# A minibinder for bacterial ribosomal protein uL6

The target was the bacterial large ribosomal subunit protein uL6.

Target sequence: MSRIGKAPITVPAGVTITVNDGLATVKGPKGTTTAPIPANFETSQDNGILTVVRPSETKQDRSMHGLTRALLNNAVVGASVGFTKIIELRGVGYRAEVAGKTLKMALGYSHPVDIPMPEGIAITVANSTPTSENGLLAATITITSHDKQILGDFAADVKGRRPVEPYKGKGLRYQGERVIRKVGKQADKKKK

Starting binder: DEERLNIIALANTMIEVAEENGFYEMAKLVKKAKEKAEKEGVTDPKEFMQLVMDYFEAYEEEQ

Co-folded model of the target and the binder:
């Protein structure tokens, strides 16, 4: 049984990790991100292996050690291959495009929806023709970032601009998101 | 402020990672630290990490 408790992190080629003043800066081909290193925790790097060493075997230090390692691993993954969220836009007449650093969407409102893309966000849009066979899929919006926090926040903002509705499944949803559908509202819509 | 939002995002990530790894007491303590950091306007990640460690130390003394 190891007294140091080790969970090594493989550091891919092209990723550089610098620890200074309680902060690990992780630089890679997808970008730069940071992870906090608690006081008195040590790090070591040897031939592409990053190890975090806790100062003691207390429950507190073991828990913080596991958390610190997981955060560092996320930073390494983000800087090397990046994180991805895929949002599906469903609805006839709905559309999305990227113009410069702005995600522009037509979501069936009386106004366009334009969302500025923060630094570290990259978006590609694959358009499609909405049909009943594809569930009215109008666009697939692929969002990537080196930073999991920024990606999650941005993706949630996008999705919240037109949440999926339960009758036809129109709106924005994450790919693979389960949507509980309702039946019987078709006649009410036609009356209007 | 953006700096306070960065600390909140860090705290939320730490809570999620702790829960995913079964560190439920850590997640509770980070939640307490998040609430205090929000109230006091903590913007420095080192200060936030120290706050988390301080809550851990207090928790261990109560045991």
């Amino acid at each position: 049984m190891s007294r140091i408790g080790k969970a090594p992190i493989t550091v891919p080629a092209g990723v550089t990790i610098t620890v200074n003043d309680g902060l690990a800066t992780v630089k890679g081909p997808k970008g730069t991100t940071t992870a906090p290193i608690p006081a008195n925790f040590e790090t070591s790097q040897d031939n592409g292996i990053l190890t975090v060493v806790r100062p003691s075997e207390t429950k507190q230090d073991r828990s913080m050690h596991g958390l610190t390692r997981a955060l560092l691993n996320n930073a390494v993954v983000g800087a090397s291959v990046g994180f991805t969220k895929i949002i599906e836009l469903r609805g006839v007449g709905y559309r999305a495009e990227v113009a410069g650093k702005t995600l522009k969407m037509a979501l069936g409102y009386s106004h366009p929806v334009d969302i500025p893309m923060p630094e570290g966000i990259a978006i590609t849009v694959a358009n499609s023709t909405p049909t009943s066979e594809n569930g009215l899929l109008a666009a697939t919006i692929t969002i990537t970032s080196h930073d999991k926090q920024i990606l999650g926040d941005f993706a949630a903002d996008v999705k919240g601009r037109r949440p999926v509705e339960p009758y036809k499944g129109k709106g924005l949803r994450y790919q693979g998101e389960r949507v509980i559908r309702k039946v019987g509202k078709q006649a009410d819509k036609k009356k209007k | 402020d953006e700096e306070r939002l960065n600390i909140i995002a860090l705290a939320n990530t730490m809570i999620e990672v702790a829960e995913e790894n079964g560190f439920y007491e850590m997640a509770k303590l980070v939640k307490k630290a998040k609430e205090k950091a929000e109230k006091e306007g903590v913007t420095d990640p080192k200060e936030f990490m120290q706050l988390v460690m301080d809550y851990f130390e207090a928790y261990e003394e109560e045991q």

All structures and changes in binding described here were computed, not measured.

## Along the target's L67 helix

Replacing T with S at position 13 and F with T at position 23 was neutral for predicted binding, so the starting design remained the incumbent. In the binder's first helix, T13 had only grazed target L71 and Q149, and serine brushed Q149 alone. In the following loop, F23 had rested on target G66, whereas threonine found no lasting partner. Neither original side chain seemed to contribute much.

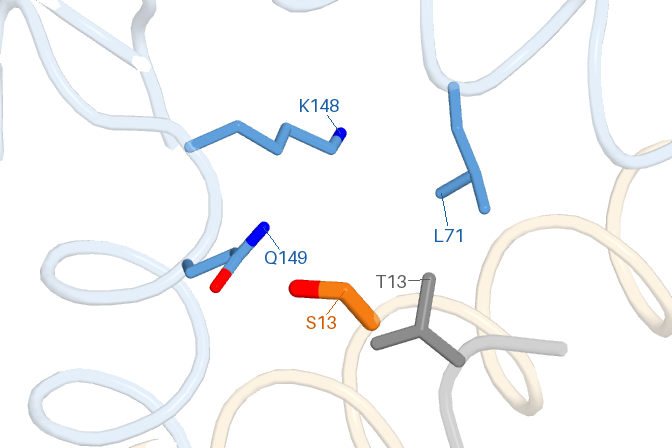
T to S at position 13, old side chain gray and new orange, with target L71, K148 and Q149 in blue. Dashes in these pictures mark polar contacts in a single prediction; only those that persist from model to model count as bonds in the text.

The candidate with M to A at position 14 and M to Q at position 53 showed essentially unchanged computed binding and was not kept. A14 retained target L67 but lost L71, which binder L10 picked up. In the third helix, Q53 kept target M64, added P38, and hydrogen-bonded to the A39 backbone, while the bond to Q60 disappeared. Gains and losses may have cancelled.

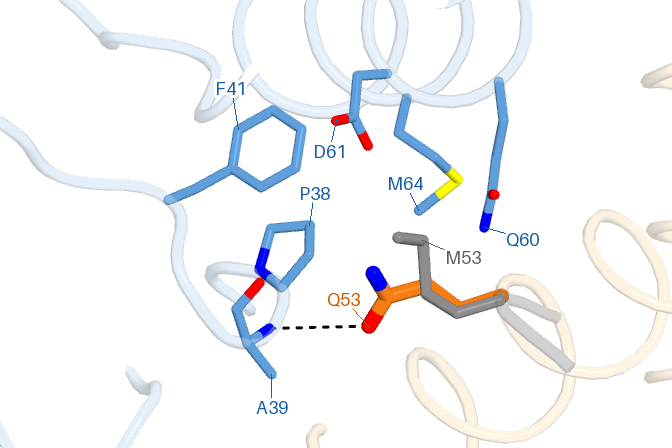
M to Q at position 53, with target P38, A39, Q60 and M64.

With M to F at position 14 and F to Y at position 23, predicted binding got worse. No reliable pose emerged, so there were no new contacts to read. A rigid ring might have fitted poorly where flexible M14 had lain against target L67 and L71, but the tyrosine could equally have been responsible.

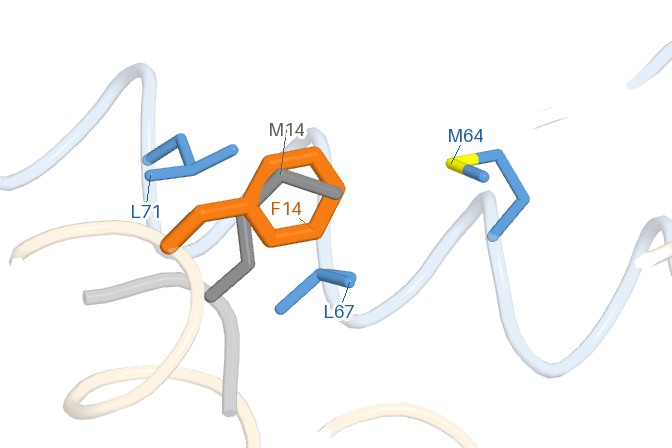
M to F at position 14, with target M64, L67 and L71.

## The D21 loop and the helical face

Together, K to I at position 46 and E to D at position 57 reduced the modelled affinity. Binder K46 had formed a salt bridge with target D21, while E57, farther along the third helix, had just brushed target Q60. Isoleucine could not supply that charge, but the binder's placement became uncertain and the cause stayed open.

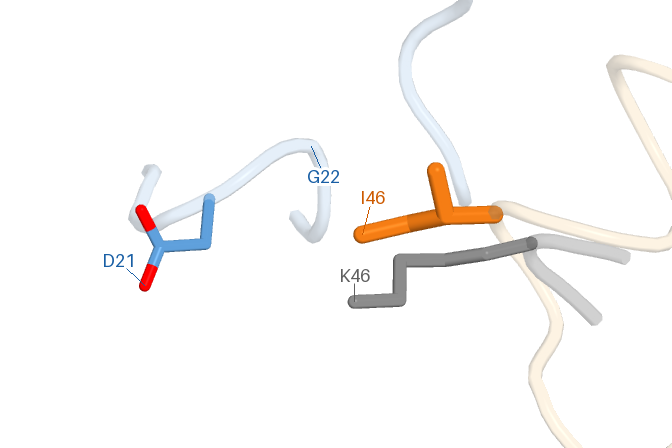
K to I at position 46, beside target D21 and G22.

Three replacements, A to G at position 18, K to Y at position 46 and F to W at position 56, weakened the binder's predicted hold. A18 had lightly touched target L67, K46 had paired with target D21, and F56 had leaned on target Q60 and S63. Glycine may have loosened the first helix, or the larger rings may have crowded the interface; there was no trustworthy pose to decide from.

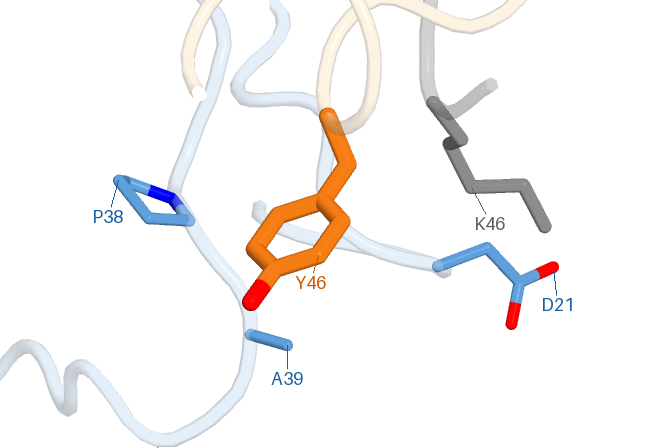
K to Y at position 46, with target D21, P38 and A39.

Combining V to H at position 17, F to Y at position 23 and V to Q at position 52 was strongly unfavorable for computed binding. Binder V17 had sat against target L67 and A70, F23 against target G66, and V52 against target M64. The candidate could not be placed with confidence. Burying polar groups on this largely nonpolar surface was a plausible cost.

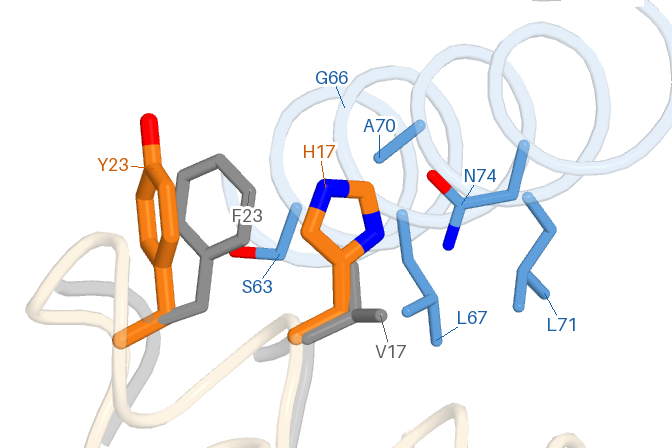
V to H at position 17 and F to Y at position 23, overlaid on the incumbent's pose near target G66, L67 and A70.

## Around target Q149

The candidate with N to R at position 6 and K to T at position 46 showed far better predicted binding and became the incumbent. N6, in the first helix, had scarcely reached target Q149. The longer, charged arginine formed a salt bridge with target D147, hydrogen-bonded to the E119 backbone and lay against I150. Binder A9 and N12 also engaged target D153. T46 only skimmed the target's D21 loop, so the old salt bridge there was dispensable in this combination.

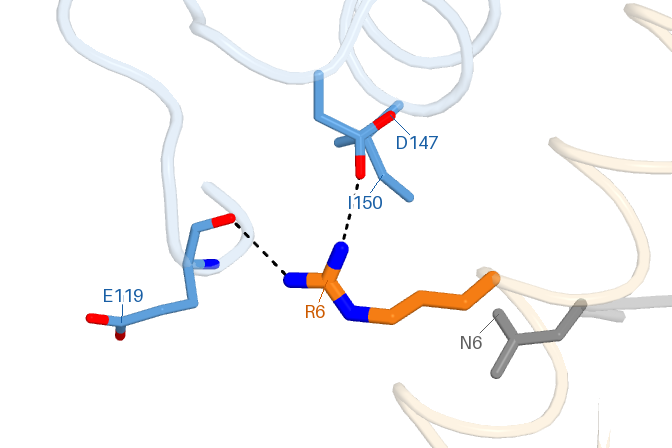
N to R at position 6, with target E119, D147 and I150.

When it came to R to L at position 6, L to I at position 10 and T to I at position 46, modelled binding got worse. L6 lost all the arginine's contacts, and I10 kept target P36 but not L71 or Q149. The binder shifted, and its A9 left target Q149, I150 and D153. New packing, including I46 against target D21 and G22, apparently did not compensate.

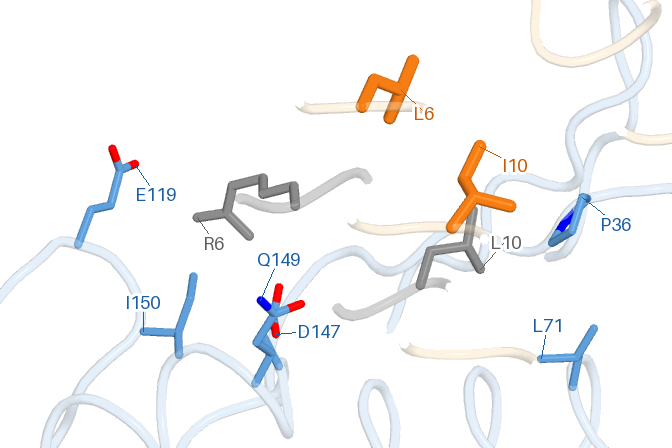
L to I at position 10 and R to L at position 6, with target P36, L71, E119, D147, Q149 and I150.

The set of E to K at position 2, T to Y at position 13 and F to L at position 23 enhanced predicted affinity and was carried forward. Where T13 had met only target Q149, tyrosine spread across L71, K148 and Q149 and hydrogen-bonded to N74, a mixed patch suited to a ring with a polar tip. L23 traded target S63 for G66 and L67.

The pose shifted, pairing binder E20 with target K148. K2 lost the glutamate's bond to the target E119 backbone, and binder R6 let go of target E119, D147 and I150, so those contacts were evidently not essential.

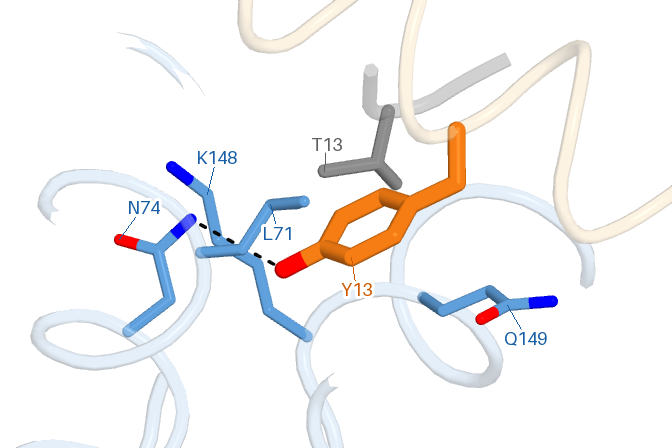
T to Y at position 13, with target L71, N74, K148 and Q149.

Making Y to T at position 13 along with Y to W at position 59 left the binder predicted to hold on far more weakly. Threonine barely reached the patch the ring had covered. W59 lay against target K59, where the tyrosine had made no lasting contact, but the salt bridge from binder E25 to that lysine vanished. Losing Y13 was the likelier cause, although it was not tested alone.

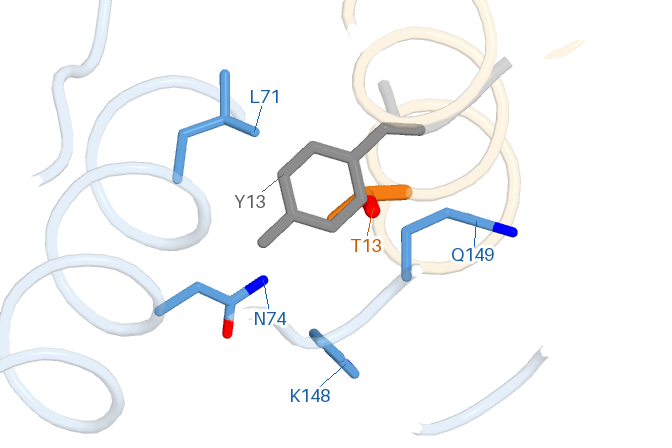
Y to T at position 13, facing target L71, N74, K148 and Q149.

## Target lysines K59 and K148

Pairing L to A at position 10 with E to F at position 60 was highly unfavorable for computed binding. Position 10 merely grazed target Q149 before and after. Near the end of the third helix, F60 lay against target K59 and Q60 but could not reproduce the glutamate's salt bridge to K59. Binder M14 and V52 also lost target L67 and M64, respectively, suggesting that the disturbance reached the nonpolar center.

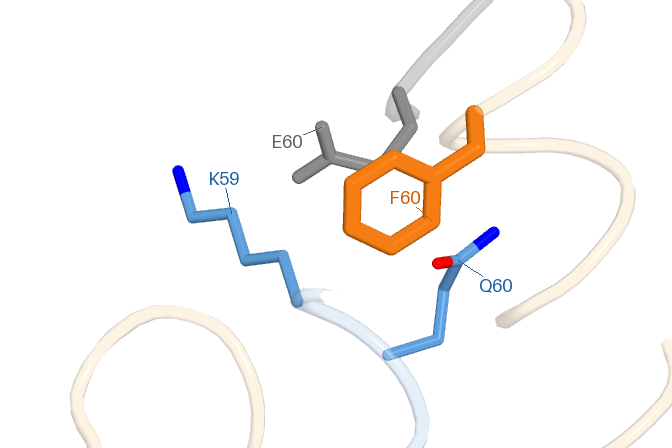
E to F at position 60, beside target K59 and Q60.

The candidate carrying A to D at position 18 and E to K at position 20 showed much poorer predicted binding and no dependable pose. In the incumbent's geometry, aspartate would have brought a charge close to target L67, and lysine would have faced target K148, the former salt-bridge partner of E20. Either could have been costly.

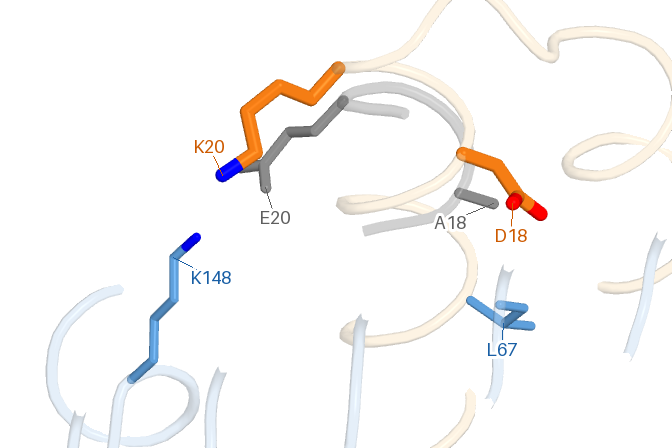
A to D at position 18 and E to K at position 20, overlaid on the incumbent's pose near target L67 and K148.

With M to V at position 53 and E to D at position 60, modelled binding got far worse. M53 had packed against target Q60 and M64, while valine hardly touched P38 and M64. D60 kept its charge but met target Q60 instead of pairing with K59, and binder M49 lost target M64. Both replacements were shorter, so reach probably mattered.

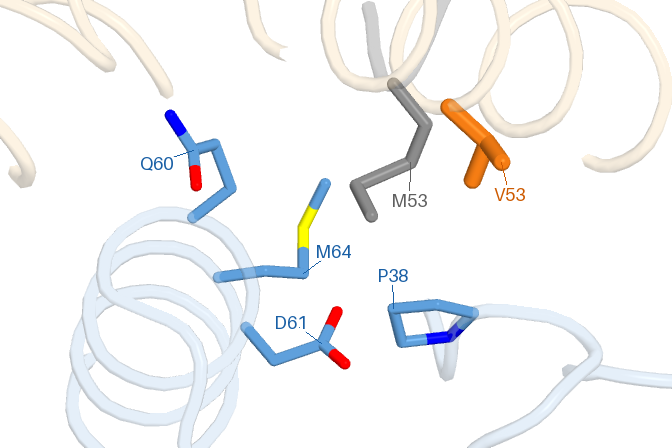
M to V at position 53, with target P38, Q60, D61 and M64.

## The binder's loop and the surrounding helices

Together, L to W at position 23 and F to L at position 56 raised predicted affinity, giving a new incumbent. Tryptophan kept target G66 and L67 and added I4 and A70; the small glycine and alanine plausibly left room for its broad ring. L56 kept target Q60 and exchanged K59 and S63 for nonpolar M64. Binder T46 also gained a hydrogen bond to the target D21 backbone. The two replacements' shares could not be separated.

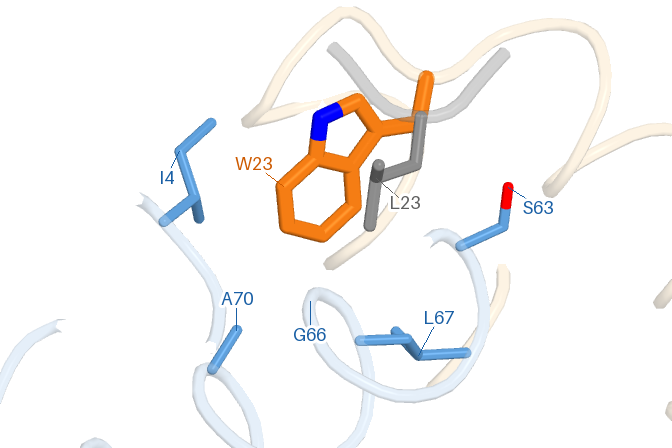
L to W at position 23, with target I4, G66, L67 and A70.

Introducing E to W at position 20, M to D at position 49 and Q to W at position 50 greatly weakened the computed hold and left the pose unresolved. Q50 had only brushed target A39, but E20 had paired with target K148, and M49 had nestled among target P36, P38 and M64. Removing a salt bridge while putting a charge into that greasy patch was a likely explanation.

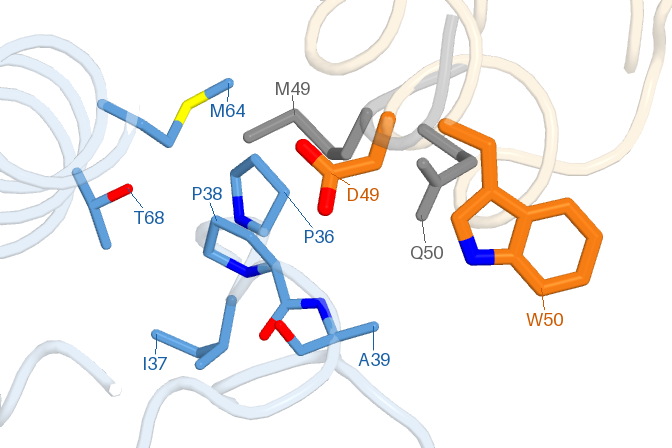
M to D at position 49 and Q to W at position 50, overlaid on the incumbent's pose near target P36, P38, A39 and M64.

The pair E to K at position 20 and Q to G at position 50 was very unfavorable for predicted binding. K20 sat close to target K148, turning a salt bridge into a meeting of like charges. G50 gave up only a glancing contact with target A39. Repulsion was the natural reading, though glycine might also have destabilized the third helix.

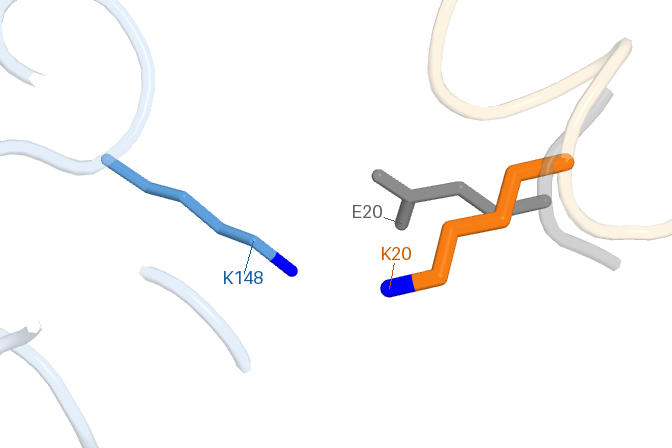
E to K at position 20, beside target K148.

The candidate with Y to T at position 13, L to G at position 56 and E to L at position 60 showed far poorer modelled binding. T13 retained only target Q149, G56 lost target M64, and L60 lost target K59. Binder R6 regained its salt bridge with target D147, but binder E20 lost its own with target K148. Thinner packing on both helices probably contributed.

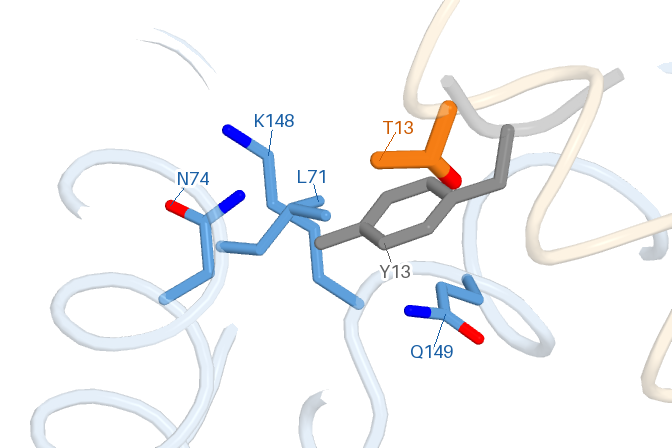
Y to T at position 13, with target L71, N74, K148 and Q149.

## The interface as a whole

The best design was the candidate that introduced W23 and L56. It carried E to K at position 2, N to R at position 6, T to Y at position 13, F to W at position 23, K to T at position 46 and F to L at position 56. It was predicted to bind far better than the start, with a confidently modelled interface.

Final binder: DKERLRIIALANYMIEVAEENGWYEMAKLVKKAKEKAEKEGVTDPTEFMQLVMDYLEAYEEEQ

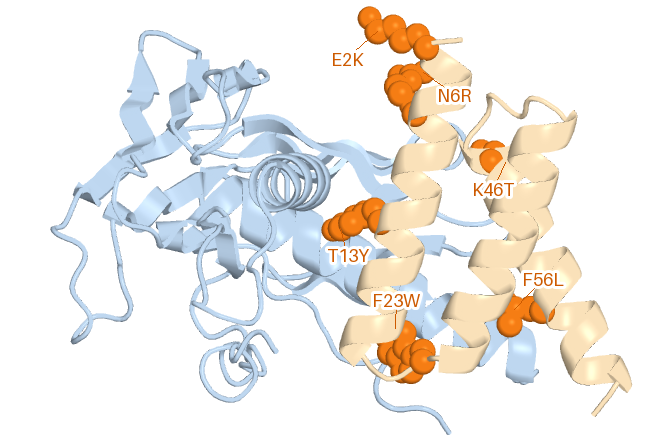
The final complex, target pale blue and binder pale orange, with side chains that differ from the start as orange spheres.

The predictions favored a nonpolar center, with binder M14 and V17 on target L67 and L71, binder M26 on target L67, and binder M49, V52, M53 and L56 around target M64. Two aromatic residues extended it: Y13 against target L71, N74, K148 and Q149, and W23 over target I4, G66, L67 and A70. At the edges they favored glutamate at binder positions 20 and 60, facing target K148 and K59, and accommodated a small, polar T46 by target D21. Binder R6 arrived with a large gain, but its contacts did not persist.

They disfavored candidates that put polar or charged side chains at binder positions 17, 49 or 52, placed lysine at 20, removed the ring at 13 or replaced the glutamate at 60. Position 53 seemed to need length, since glutamine was tolerated while valine accompanied a large loss. Because replacements always came in groups, each of these single-position preferences remained an inference.